Nanobody variants against ribonuclease VapC

The target is ribonuclease VapC from Alphaproteobacteria: MSEGVFVDASALTAILLREPEANDLSSRLVGSQRRLTSAIALYETALAVASRKRVAVTESRSYALDLVHETAIDVIDVTAEVGRLAIDAHLRYGKGTGHPAQLNMGDCFAYACAKAHGVGLLYKGDDFAHTDLA

The starting nanobody, numbered sequentially like the target: QVQLQESGGGLVQPGGSLRLSCAASGFHESIGAPYWVRQAPEKGLEWVSTIILKLKYKYYKDSVKGRFTVSRDNAKNTLYLQMNSLKPEDAAQYYCAAVAWEDGRYAQYRGQGTQVTVSS

Co-folded model of the target and the binder:
């Protein structure tokens, strides 16, 4: 992935929590010339980090914003077009559809942002492994 | 505008050590943390190490973990890469780099590099 990625909450969280995947994710992040995320991914990251580290959400928000700033990730708008693409992602890959991808709301928006901007996804685990952005 | 200048490369024997320096100027709040990459002859750029400064997290390519240490001297605005137990496969041109969001686009900053040669 050399041109661009949308950085999913799962990747941001893994880096902030120093999970085993953090070295690989950091490598792939710095190798991308265009790095995007969204307010929704930041929201999910702040809550996940606050829960996992047992700290105030305001503190985990600061950690997430510091990471985004220090790795030069652009926080893009979630537009009406992204919303329509997120609904399409749910219809194809969403929880309850029978598809093995089982994307939740946050996943659908990450997928939609990536599609809208013509970039790949940087993520941890299997969340997007059964999608066409794997 | 960001300017990066690497130094400290040279010729060492296998098992030897070098300390690379990256002097940085022109940093502003939109600049991402500097990181180290390297390029061996006929190979692409390879990530080596990243430091996330405010969080003080350090990440390394698996093949250098335990042998290389990234650090920063904030007072001198200088990034370091301490390289110990050097192997022939570590021979490369080493660059410090940073990526920043400026005026609606990415800007990638990278110095001229410093050569590391490991010979038996």

All structures and outcomes here are computed predictions, not measurements, and real binding may differ.

Step 1. The binder with Y57D is predicted to be a weaker hit than the starting design. In CDR2, Y57 lies against target L16 and R18 and hydrogen bonds to the L16 backbone. With aspartate, the binder cannot be placed reliably on the target. An acid might seem a natural partner for arginine, but it probably cannot replace the ring's broad nonpolar surface. The start remains the working design.

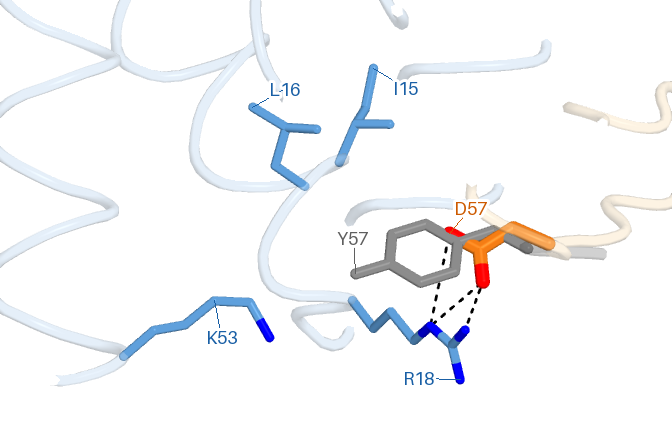
Y57D, with the old side chain in gray, the new one in orange, and target I15, L16, R18 and K53 in blue. Only one of the repeated predictions is pictured each time, with dashes for its possible hydrogen bonds; some don't hold up in repeat predictions, and the text doesn't count them.

Step 2. The change is V99E, in CDR3, and predicted binding stays about the same. Valine touches target A72, whereas glutamate reaches target R35 and forms a salt bridge. The new charge pair may only repay the lost nonpolar contact and the cost of drawing a carboxylate out of water. V99 stays.

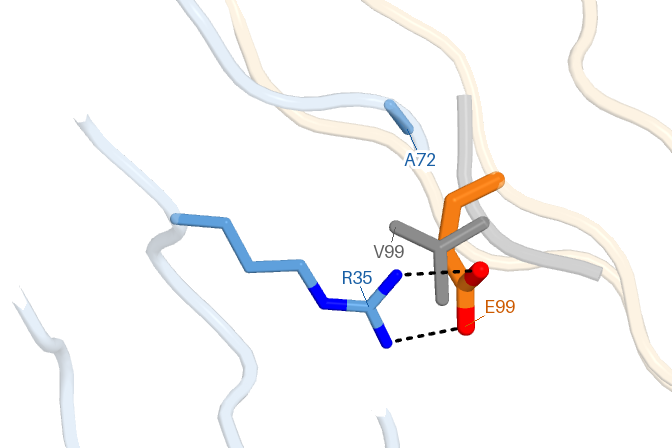
V99E with target R35 and A72.

Step 3. Should L53V be adopted, the target is expected to be held about equally tightly. This CDR2 residue hydrogen bonds to target E70 through its backbone, which valine does just as leucine does. Added contacts from binder Y35 to the target V30 backbone and from binder W47 to target N23 bring no clear benefit. The change is not kept.

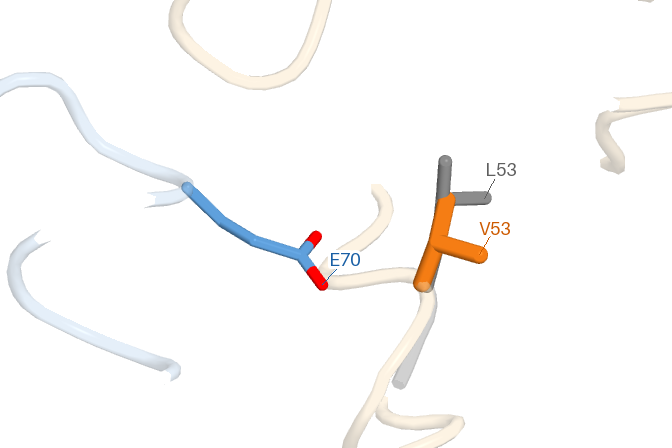
L53V beside target E70.

Step 4. Grafting I52T onto the working design loosens its predicted grip. I52, in CDR2, rests against target E70, and the threonine variant has no dependable bound arrangement. Glutamate has nonpolar carbons beneath its charged tip, and isoleucine plausibly covers such a surface better than the smaller, more polar threonine. I52 is retained.

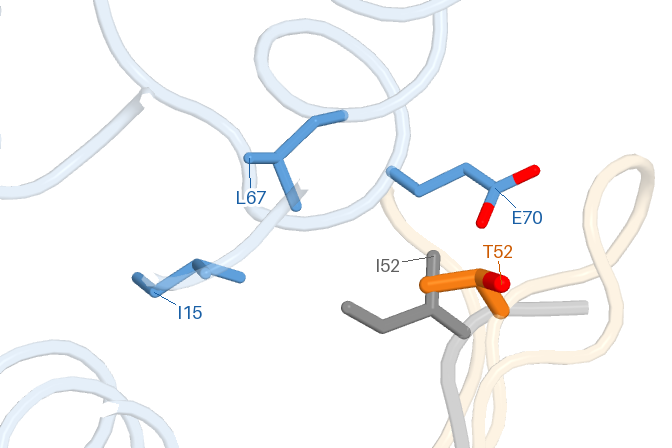
I52T with target I15, L67 and E70.

Step 5. The binder with V99L is a stronger predicted hit than the working design. Valine reaches only target A72, while leucine keeps that contact and extends to target V30, R35 and T71. Binder W47 also meets target N23, and binder Q108 hydrogen bonds to the target V30 backbone. Since glutamate gave no gain here, the benefit seems to need nonpolar bulk as well as reach. V99L is carried forward.

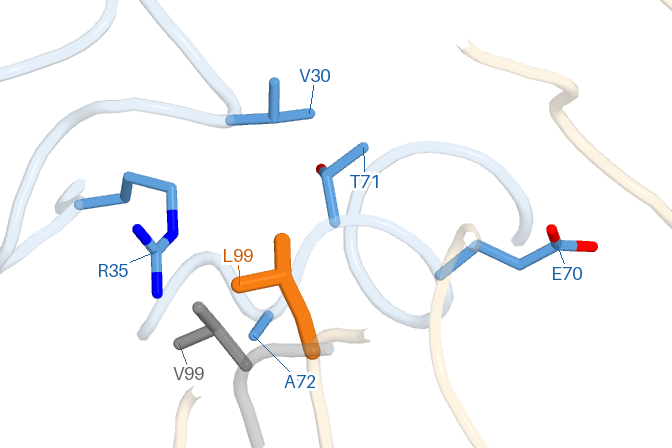
V99L among target V30, R35, E70, T71 and A72.

Step 6. The binder receives Y59I, and the predicted outcome for binding is a decline. In CDR2, Y59 spans target I15, A22, N23 and S26 and hydrogen bonds to the I15 backbone. Isoleucine, shorter and without a hydroxyl, keeps only N23 and S26. Other contacts shift too, including the loss of binder Y57 against target L16. The tyrosine's reach probably matters, and it stays.

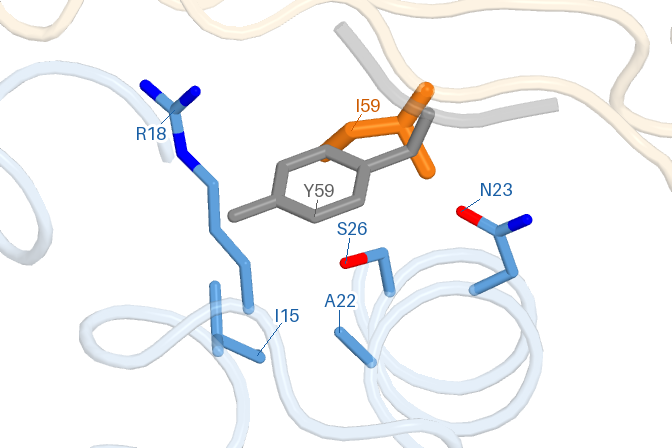
Y59I with target I15, R18, A22, N23 and S26.

Step 7. Should T50A be adopted, the target is predicted to be held far more weakly. T50, in CDR2, only grazes target V30, yet with alanine the binder's placement becomes uncertain. So slight a contact does not explain so large a loss. Threonine may help support the neighbouring binding residues, and it is retained.

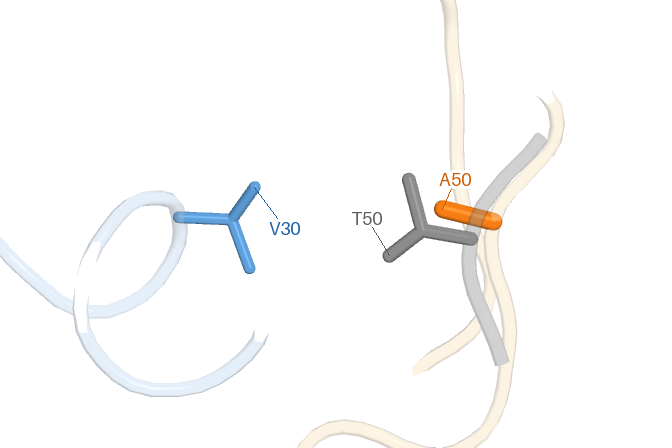
T50A near target V30.

Step 8. Grafting L55Y onto the working design leaves its modelled grip about unchanged. L55, in CDR2, leans on target Y63, whereas tyrosine finds no lasting partner. Binder I52 and K54 lose packing against target E70, and K54 also against target D66. In exchange, binder L53 meets D66, and binder W101 engages target H69 and A72. These shifts appear to cancel, and L55 stays.

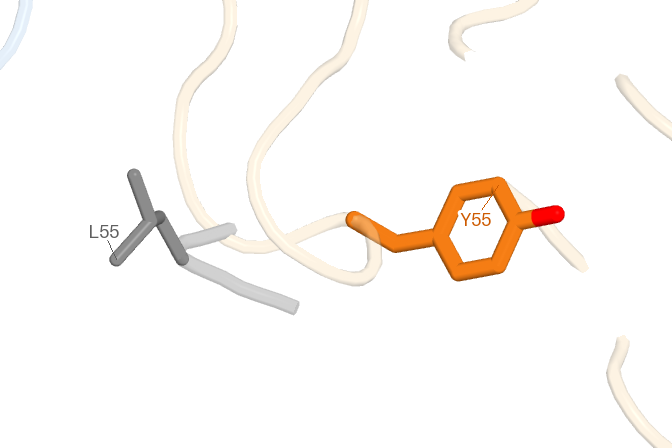
L55Y, with the old binder laid onto the new pose.

Step 9. The binder with Y57L is predicted to be a stronger hit than the working design. Tyrosine contacts target L16 and R18, and leucine contacts target I15 and R18. Binder A33 and I52 also gain contact with target T71, and binder L55 with target L16. A compact hydrophobic side chain may let the binder seat more closely, so the ring itself seems dispensable. Y57L joins V99L in the working design.

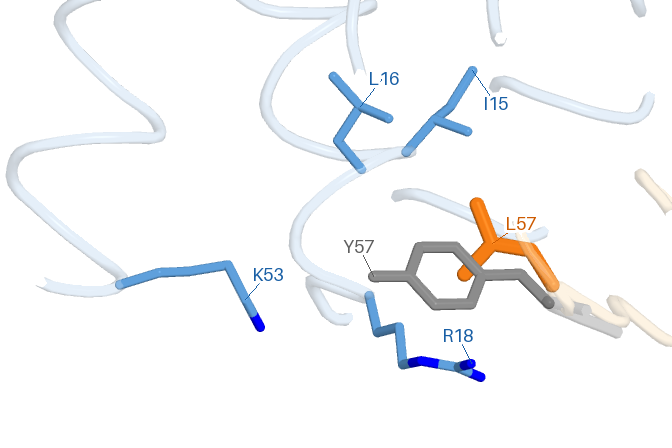
Y57L with target I15, L16, R18 and K53.

Step 10. The change is L57D, and predicted binding declines steeply. Leucine sits against target I15 and R18, while the aspartate variant yields no trustworthy complex. Together with step 1, this suggests that the patch calls for nonpolar surface, despite the arginine's charge. L57 stays.

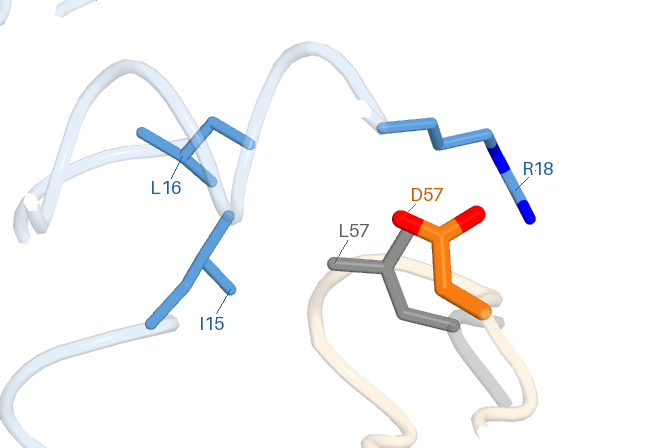
L57D laid onto the earlier design's pose, with target I15, L16 and R18.

Step 11. Should Y59N be adopted, the target is expected to be held far more weakly. Asparagine stays against target N23 and S26 and adds a hydrogen bond to S26, but gives up the tyrosine's contacts with target I15 and A22, including the backbone hydrogen bond. Binder L55 and Q108 also lose hydrogen bonds to target E70 and S32, respectively. A polar and a nonpolar replacement both fall short of I15, which points to the value of the long, hydroxyl-tipped ring. Y59 is kept.

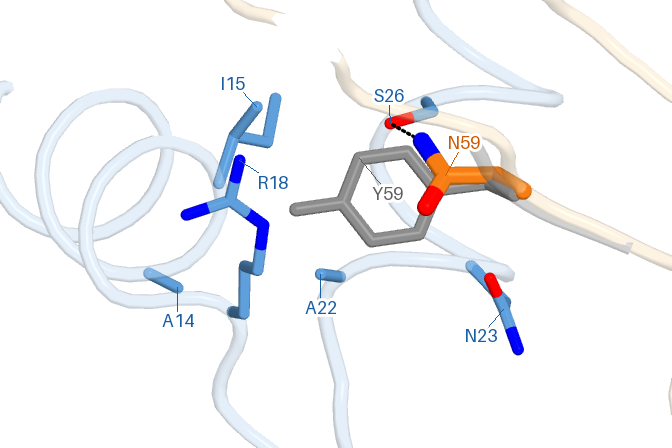
Y59N with target A14, I15, R18, A22, N23 and S26.

Step 12. Grafting Y106P onto the working design improves its predicted grip. Both residues touch target A72 from CDR3, so the local contact does not explain the gain. Elsewhere, binder S30 hydrogen bonds to target H69, binder L99 trades target A72 for V30 and T71, and binder A33 leaves T71. Proline restricts the backbone and may hold the loop in a favorable shape. Y106P is carried forward.

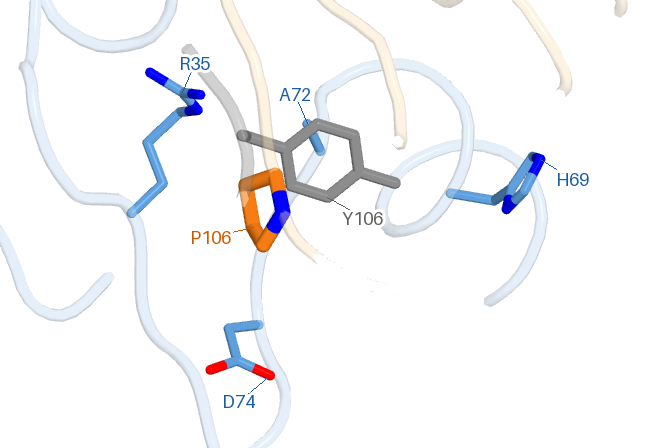
Y106P with target R35, H69, A72 and D74.

Step 13. The binder with W101R is a weaker predicted hit than the working design. W101, in CDR3, covers target H69, A72 and I73 and hydrogen bonds to both the backbone and side chain of H69. Arginine bonds to the backbones of target V68 and I73 but lies against only A72, and binder S30 loses its bond to H69. The flexible side chain apparently cannot match the broad, rigid indole. W101 stays.

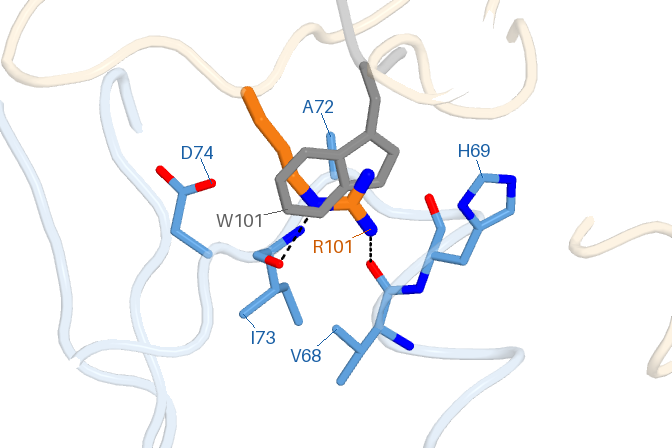
W101R, with the old binder laid onto the new pose, beside target V68, H69, A72, I73 and D74.

Step 14. The change L57D is made again, now with P106 present, and the predicted outcome is a decline in binding. This time aspartate forms a salt bridge with target R18, but leucine's contact with target I15 disappears. Binder I52 also comes away from target E70 and T71. Even when the charge pair forms, it does not seem to pay for the lost packing, so L57 remains.

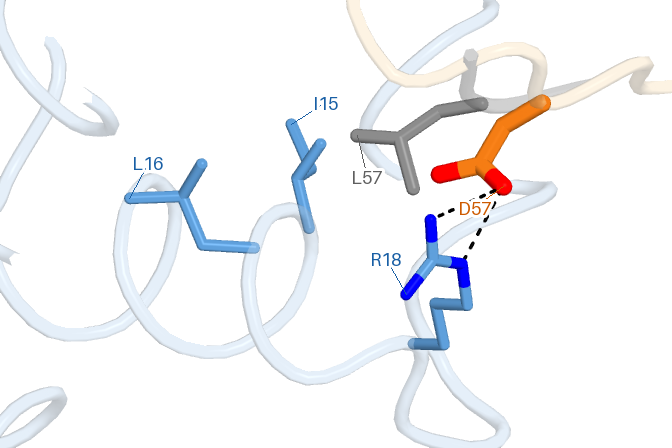
L57D with target I15, L16 and R18.

Step 15. Should K56R be adopted, the target is predicted to be held about as tightly as before. Either residue hydrogen bonds to target R18 through the CDR2 backbone, so exchanging one long, positive side chain for another probably alters little. The working design keeps K56.

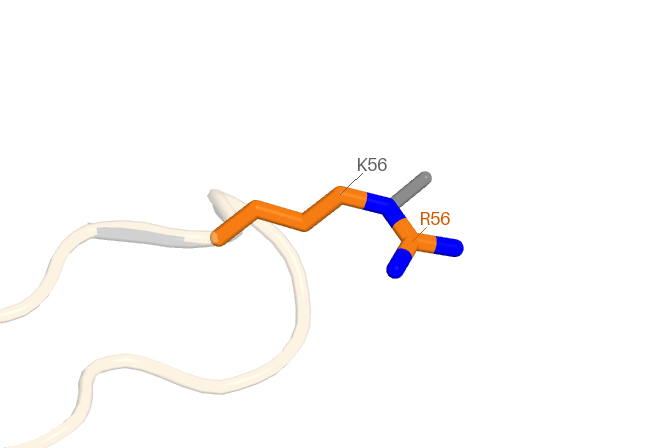
Close-up of K56R in the binder.

Step 16. Grafting P34M onto the working design improves its computed grip. Neither residue makes a persistent target contact from this CDR1 position, so the effect is presumably indirect. Binder T50 gains a hydrogen bond to target S26, and binder K54 settles against target E70. Binder S30 and L53 lose hydrogen bonds to target H69 and E70, and binder L57 leaves target I15. Methionine may fill the nanobody's interior better or relax its backbone. P34M is carried forward.

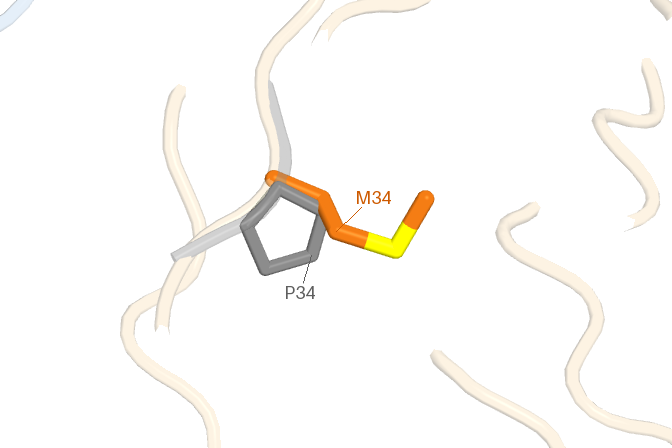
Close-up of P34M in the binder.

Step 17. The change is A100S, in CDR3, and predicted binding is essentially unchanged. Alanine and serine both just brush target A72, and the added hydroxyl finds no target partner. Binder Q108 loses its hydrogen bond to the target V30 backbone at no evident cost. A100 stays.

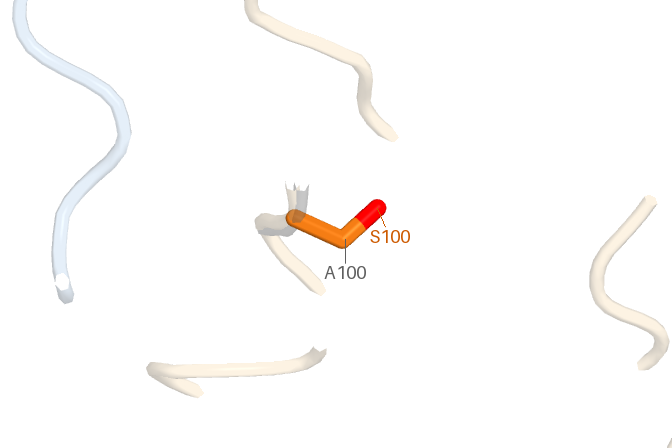
Close-up of A100S in the binder.

The best design of the series is that of step 16, carrying P34M, Y57L, V99L and Y106P. It is predicted to bind far better than the start, and its interface is modelled with confidence.

Its sequence is: QVQLQESGGGLVQPGGSLRLSCAASGFHESIGAMYWVRQAPEKGLEWVSTIILKLKLKYYKDSVKGRFTVSRDNAKNTLYLQMNSLKPEDAAQYYCAALAWEDGRPAQYRGQGTQVTVSS

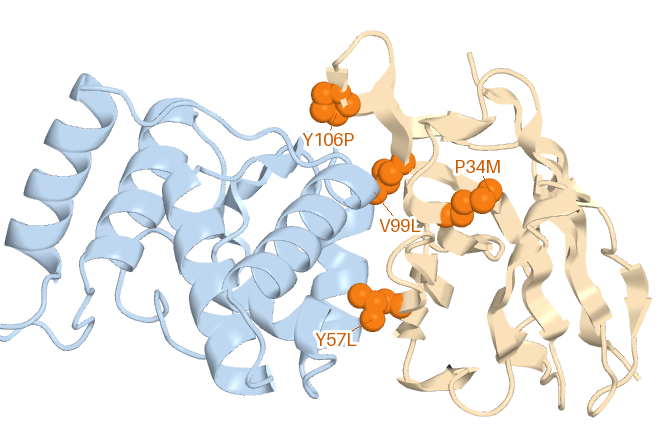
The whole final complex, with the target in pale blue, the binder in pale orange and the side chains that differ from the start as orange spheres.

The predictions favor a binder that covers this largely helical face with nonpolar and aromatic side chains. In CDR2, they favor tyrosine at 59, spanning target I15, A22, N23 and S26 and bonding to the I15 backbone, leucine at 57 against target R18, and isoleucine at 52 against target E70 and T71. Threonine is preferred to alanine at 50, where it ends up hydrogen bonded to target S26. Binder K54 adds a salt bridge to target D66, and binder Y35 and W47 meet target V30 and S27, though none of these three is varied.

In CDR3, the predictions favor leucine at 99, reaching target V30, R35 and T71, and tryptophan at 101, across target H69, A72 and I73. Binder P106 and M34 also help, probably by shaping the nanobody. Binder positions 53, 56 and 100, which act through the backbone or hardly reach the target, tolerate the conservative changes tried.

The changes to avoid, by these predictions, are aspartate at binder position 57, smaller side chains at 50, 52 and 59, and arginine at 101. Trading nonpolar contact for a salt bridge to target R18 or R35 brings no predicted gain in binding.